# Side-chain substitutions in a minibinder against a bacterial four helix bundle protein

The target is a four helix bundle protein from bacteria.

Target sequence: MTIKTKFDLEERTTEFAKSVIHLCKTLPFSPINERLISQLVGAAGSIGANYREANDALGKKDFLQRMRISRREAKETIHWLELIAEANENKRQEIELLYQEATELKKILSAIINKTEAINQSIS

Starting binder sequence: MTYMKKLIIEVYKEFLELISKLYPDKSKEEIKKKGEEDYNLMKNNPEGMVIMIEIIEELKKKLKQ

Backbone model:
């Protein structure tokens, strides 16, 4: 719950995905939830996976490609959280906390992408 | 060197340039001390770099005023 105080984004994205998994374990099995859980867990886990790939990139192009995928996965996670909240109103408060964190992760990833896009040839 | 490390270095350089422009009366030692503290936050931590990016954008606004 101390996500705002962490300075290791690899760890922060992993902890977010773990929190999503924890939520999903509490949801009843139903055709709707099975579909939503599959989509949500995939997107949430992919945020950190692609961020970690970006951290290994040697050039700007590969770095941006992976960062943009990570941000896209954060956007998709937000979408699936909105839908899973609709299907599971009794969990709305917990889902709202995850929604807020996914939104913050998206903002962080966007700041890095925007800065990288603004930097000219001098860094490459 | 990975691209993330190159980006962190560039952000640090930009921060120091802005501080020098905004606070020309500050001693070099005061600027260097603050810069070292902020560089240590971000040198192996991209989340610290994001904080620095946000600071840089605020400093740019002050410079335009």
């Amino acid at each position: 719950m101390t996500i705002k105080t962490k300075f290791d984004l690899e760890e922060r994205t992993t902890e977010f995905a773990k929190s999503v998994i924890h939520l999903c374990k509490t949801l009843p099995f139903s055709p709707i939830n099975e579909r939503l859980i599959s989509q949500l867990v995939g997107a949430a886990g992919s945020i950190g996976a692609n961020y970690r790939e970006a951290n290994d990139a040697l050039g700007k192009k590969d770095f941006l490609q992976r960062m943009r995928i990570s941000r896209r996965e954060a956007k998709e996670t937000i979408h699936w959280l909105e839908l899973i909240a609709e299907a599971n109103e009794n969990k709305r408060q917990e889902i709202e906390l995850l929604y807020q964190e996914a939104t913050e992760l998206k903002k962080i990833l966007s700041a890095i992408i925007n800065k990288t896009e603004a930097i000219n040839q001098s860094i490459s | 060197m990975t691209y993330m490390k190159k980006l962190i270095i560039e952000v640090y350089k930009e921060f120091l340039e802005l501080i020098s422009k905004l606070y020309p009366d500050k001693s070099k030692e005061e600027i260097k001390k603050k810069g070292e503290e902020d560089y240590n936050l971000m040198k192996n931590n991209p989340e610290g770099m994001v904080i620095m990016i946000e600071i840089i954008e605020e400093l740019k606004k002050k410079l335009k005023q």

All structures and binding changes here are computed predictions for each variant, not measurements.

## Step 1: Y3V and L7Y

What happens when Y3V and L7Y shift an aromatic ring along binder helix 1?

Result: The pair is expected to reduce affinity sharply, so the starting design remains the baseline. There, binder Tyr3 forms a backbone hydrogen bond with target Ala57 and rests against Gly59, Lys60, Phe63 and Thr116. Binder Leu7 also meets target Phe63. The variant cannot be placed reliably, and neither substitution can be blamed alone.

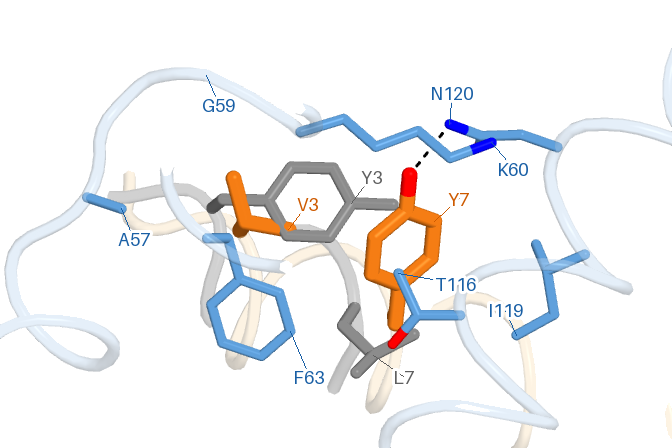
Y3V and L7Y, with old side chains gray, new ones orange, and target residues including Ala57, Phe63 and Thr116 blue. Throughout, dashed lines are the polar contacts of just the one model drawn; the text counts only contacts that most of the models share.

## Step 2: Y3H

How does the smaller, more polar ring of Y3H fare?

Result: Reduced affinity is expected, and Tyr3 stays. Histidine keeps the backbone bond to target Ala57 and most of the packing but loses Thr116, suggesting that it fills the site less completely.

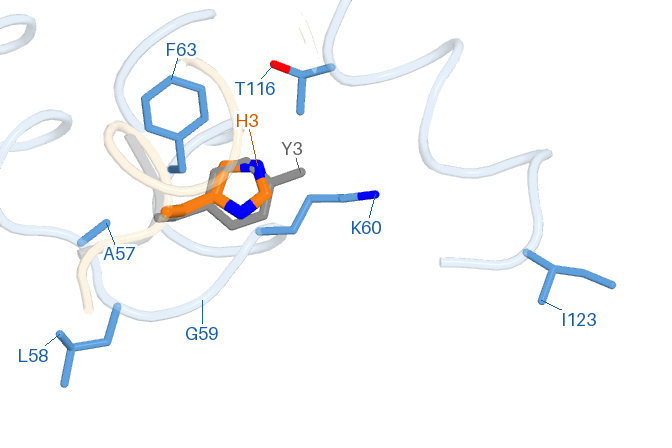
Y3H beside target Ala57, Lys60, Phe63 and Thr116.

## Step 3: V11Y

What does the extra bulk of V11Y do in helix 1?

Result: It is expected to reduce affinity greatly and is dropped. Binder Val11 lies against target Lys115, whereas the variant has no dependable binding position. Tyrosine may be too large here.

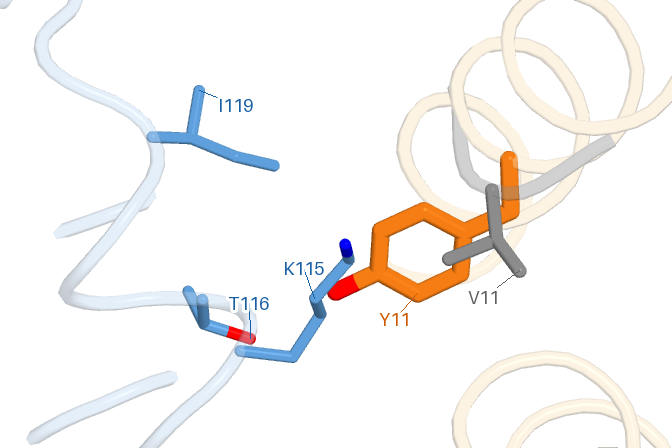
V11Y near target Lys115, Thr116 and Ile119.

## Step 4: Y3R and V11A

What if Y3R adds a charge while V11A trims a side chain?

Result: A large loss of affinity is expected, so the baseline stands. The variant's placement is uncertain. Removing the ring from target Phe63 or shortening the side chain against target Lys115 could each cost packing, but their effects cannot be separated.

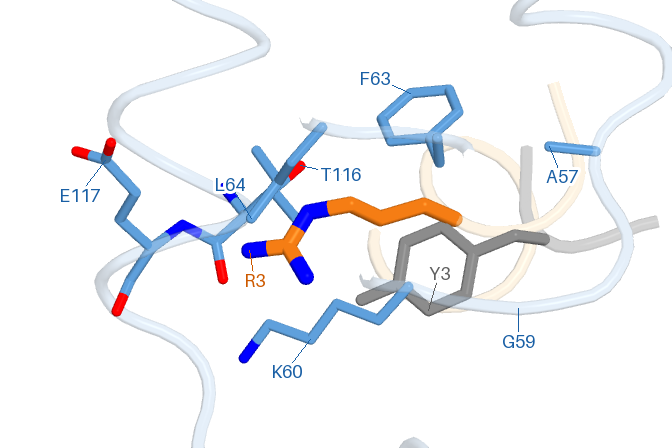
Y3R, with the variant laid onto the earlier design's pose, near target Lys60, Phe63 and Thr116.

## Step 5: Y3I and K60W

How does Y3I combine with K60W, which removes a positive charge from helix 3?

Result: Together they are expected to reduce affinity, and neither is kept. Binder Ile3 retains the backbone bond and gains target Leu58 and Ile123, but loses Thr116. Binder Trp60 removes a like charge near target Lys115 yet makes no lasting contact. Elsewhere, binder Leu7 trades target Phe63 for Lys115, and binder Met49 loses target Ile112. These losses may outweigh any relief from repulsion.

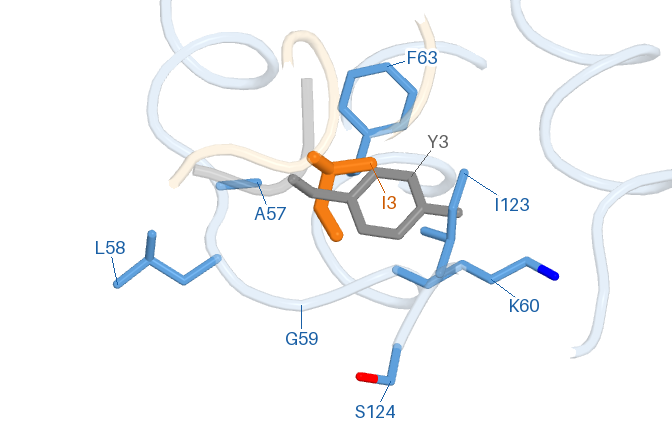
Y3I among target Ala57, Leu58, Phe63 and Ile123.

## Step 6: M4L

What comes of M4L, a swap between hydrophobic residues in helix 1?

Result: Affinity is expected to fall, so Met4 remains. Methionine touches target Tyr51 and Phe63, while leucine reaches only Phe63, although binder Glu47 gains target Ile108. The flexible, unbranched chain probably spans the two rings better.

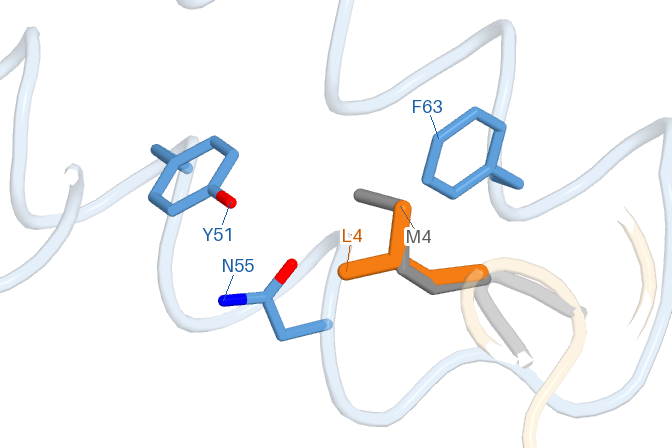
M4L beside target Tyr51, Asn55 and Phe63.

## Step 7: Y3R and P46N

What follows from pairing Y3R with P46N at the start of helix 3?

Result: This combination is expected to reduce affinity severely and is discarded. In the baseline, binder Pro46 touches target Tyr51; the variant's contacts are too uncertain to read. Both variants containing Arg3 fare poorly, which casts suspicion on arginine without isolating it.

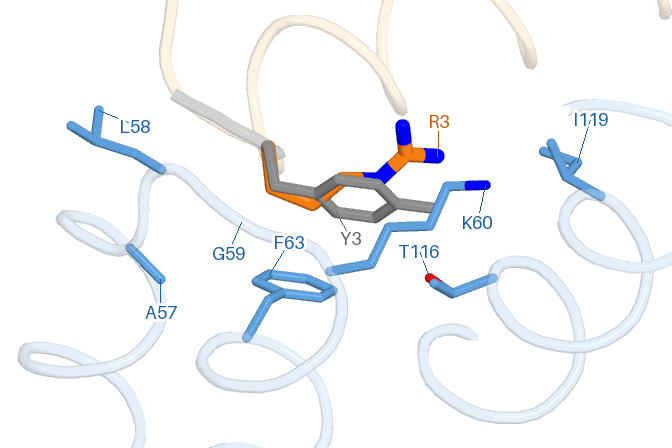
Y3R near target Ala57, Lys60 and Phe63.

## Step 8: Y3E and L7V

How does helix 1 respond to the acidic Y3E and the shorter L7V?

Result: Expected affinity drops steeply, leaving the baseline unchanged. No trustworthy arrangement emerges for the complex. Both original side chains touch target Phe63, so poorer coverage of that ring is a plausible cause.

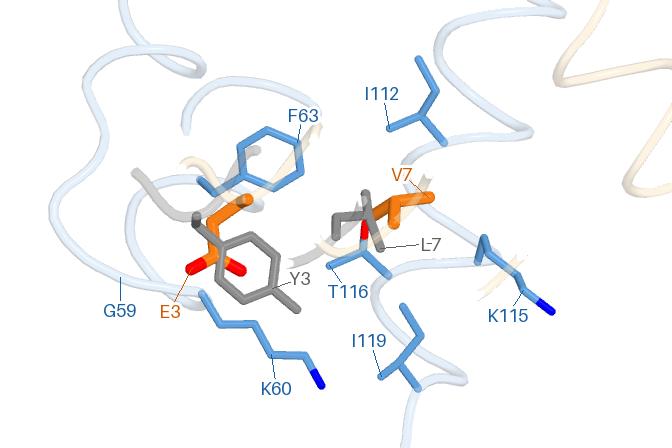
Y3E and L7V with target Lys60, Phe63 and Thr116.

## Step 9: E14Y

What happens when E14Y exchanges a helix 1 charge for a ring?

Result: The substitution is expected to reduce affinity strongly, and Glu14 stays. Glutamate forms a salt bridge with target Lys115, whereas tyrosine finds no consistent partner. Binder Leu7 gains target Thr116, apparently too little to replace the charge pair.

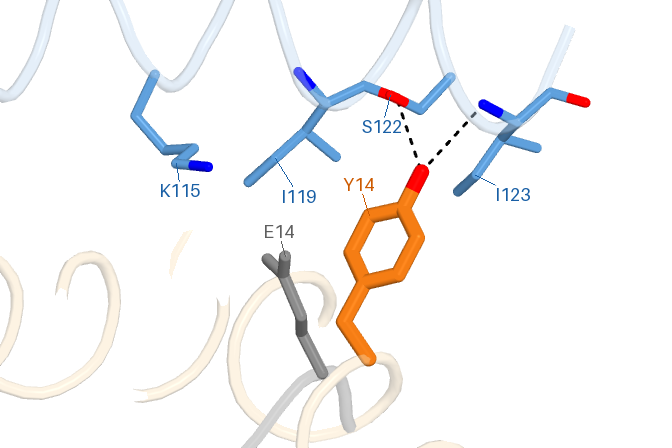
E14Y near target Lys115, Ile119 and Ile123.

## Step 10: E17D and G48Y

What do E17D in helix 1 and G48Y in helix 3 do together?

Result: They are expected to enhance affinity, and both enter the baseline. Binder Gly48 only grazes target Phe7, and Glu17, Asp17 and Tyr48 all lack persistent target contacts. Binder Glu47 gains packing against target Arg12. Replacing flexible glycine may steady helix 3, but neither substitution is tested alone.

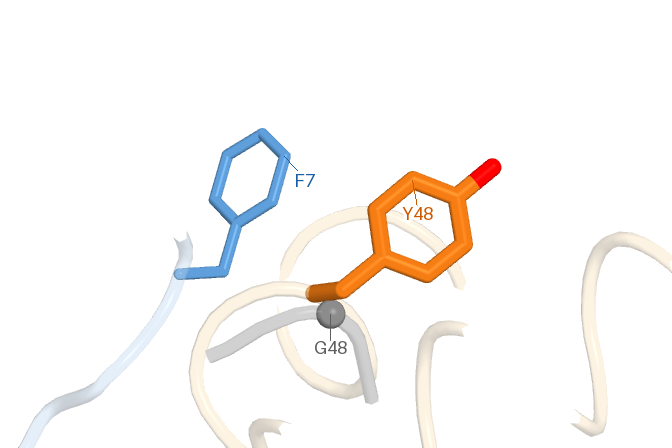
G48Y with target Phe7.

## Step 11: E47R

How does the charge reversal E47R in helix 3 affect binding?

Result: Much lower affinity is expected, so Glu47 is retained. Glutamate lies against target Arg12 and Ile108 and forms a salt bridge with Arg12. Arginine loses these contacts and brings two positive charges together, probably turning attraction into repulsion.

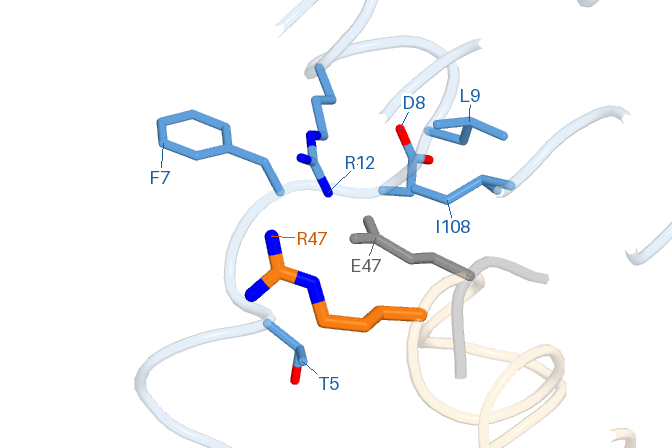
E47R near target Leu9, Arg12 and Ile108.

## Step 12: P46A

What if P46A removes the proline ring that opens helix 3?

Result: Enhanced affinity is expected, and Ala46 is carried forward. Proline only brushes target Tyr51 in the baseline. Alanine settles against target Leu9, as does binder Glu47, suggesting a closer fit at this hydrophobic spot.

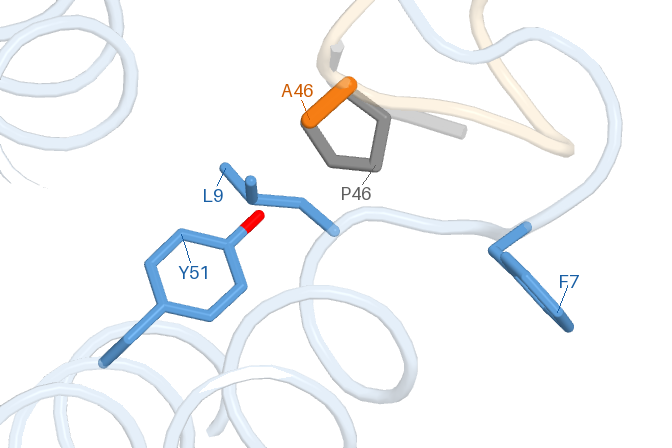
P46A beside target Phe7, Leu9 and Tyr51.

## Step 13: V11Y

How does V11Y behave on the updated baseline?

Result: Again it is expected to reduce affinity greatly, and Val11 stays. Tyrosine keeps valine's contact with target Lys115 and adds Ile119, so the contacts do not explain the loss. Touching more of the target need not mean fitting it better.

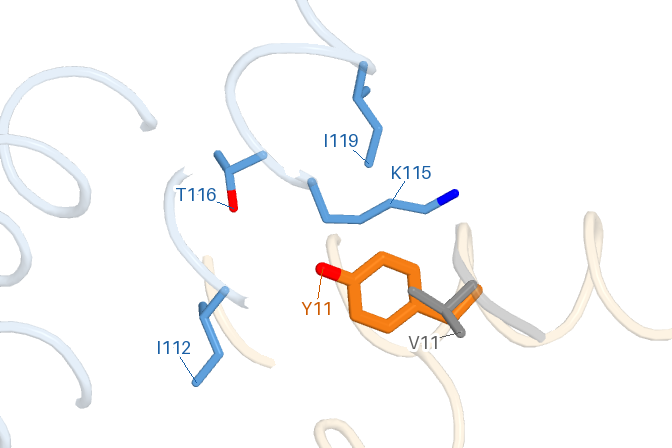
V11Y among target Ile112, Lys115 and Ile119.

## Step 14: E54Q and E57K

What is the effect of making helix 3 more positive with E54Q and E57K?

Result: Affinity is expected to stay about the same, and the pair is not adopted. Binder position 54 has no regular target partner either way. Binder Glu57's faint contact with target Lys115 disappears, while binder Asn45 gains a hydrogen bond to the backbone of target Phe7. Both substituted positions seem peripheral.

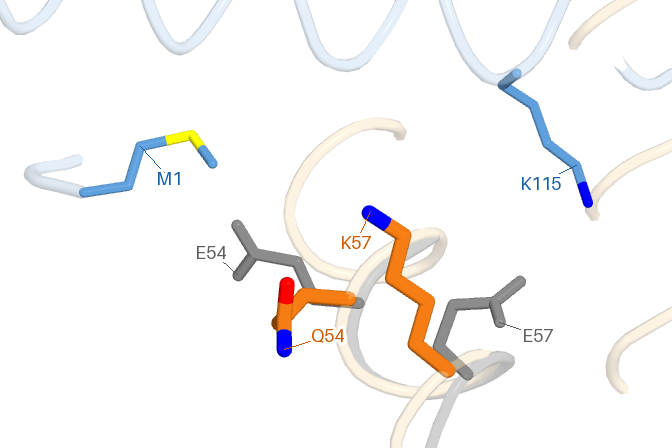
E57K and E54Q with target Met1 and Lys115.

## Step 15: G35H

What does adding a side chain to helix 2 with G35H do?

Result: It is expected to enhance affinity and joins the baseline. Neither residue consistently touches the target, so contacts offer no explanation. Glycine favors helices poorly, and replacing it may stabilize the binder's fold.

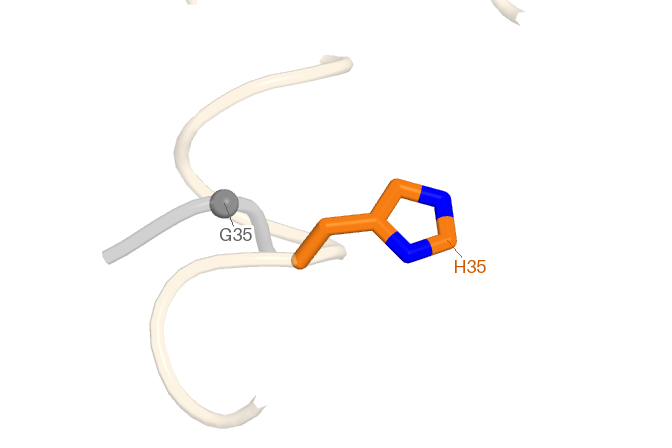
G35H, with no target residue close enough to be drawn.

## Step 16: Y3F

What happens when Y3F removes only the tyrosine hydroxyl?

Result: Expected affinity is essentially unchanged, and the baseline keeps Tyr3. Phenylalanine preserves the backbone bond to target Ala57 and the packing against Gly59, Lys60, Phe63, Thr116 and Ile123. The ring appears to matter more than its hydroxyl.

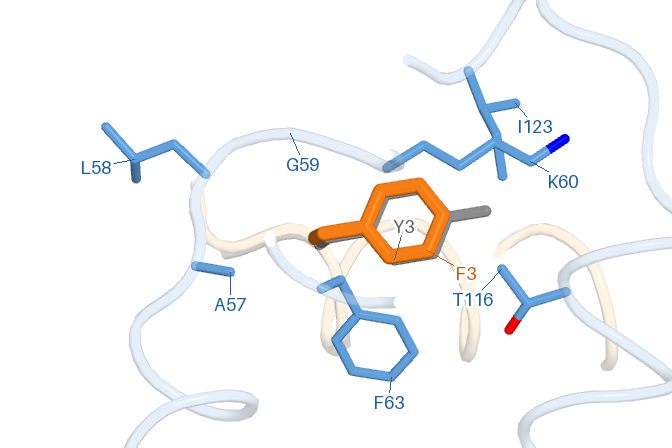
Y3F beside target Ala57, Phe63, Thr116 and Ile123.

## The design with E17D, G35H, P46A and G48Y

The best design is the baseline reached in step 15, which is expected to have far higher affinity than the starting binder. Its interface is predicted with confidence.

Final binder sequence: MTYMKKLIIEVYKEFLDLISKLYPDKSKEEIKKKHEEDYNLMKNNAEYMVIMIEIIEELKKKLKQ

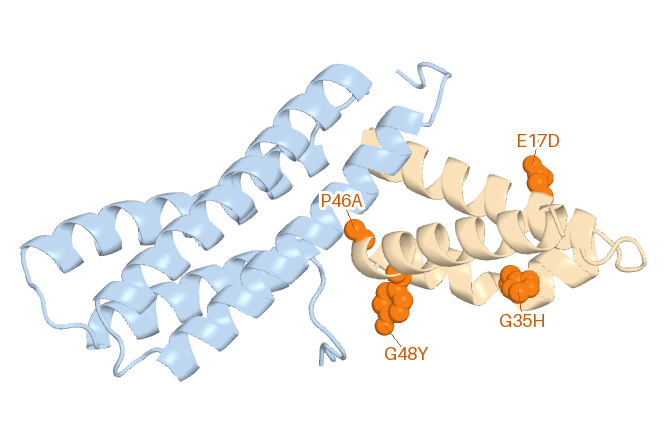
The final complex, with the target pale blue, the binder pale orange and side chains that differ from the start as orange spheres.

## What this target wants from a binder

On binder helix 1, the predictions favor tyrosine or phenylalanine at position 3, reaching target Phe63 and Thr116. They also favor methionine at position 4, spanning target Tyr51 and Phe63, and compact valine at position 11. Binder Leu7 helps cover target Phe63, though it is never changed alone.

Two acidic binder residues appear central: Glu14 pairs with target Lys115, and Glu47 with target Arg12. On helix 3, a small alanine at position 46 suits target Leu9. Binder Met49, Val50 and Ile53 supply hydrophobic packing across target Ala111, Ile112 and Lys115, but no alternatives are tested. Replacing helical glycines is also favored, directly at position 35 and as part of a pair at position 48.

The predictions argue against histidine at position 3, leucine at 4, tyrosine at 11 and breaking either salt bridge. Nonaromatic residues at position 3 also look unfavorable, although each comes with a second substitution.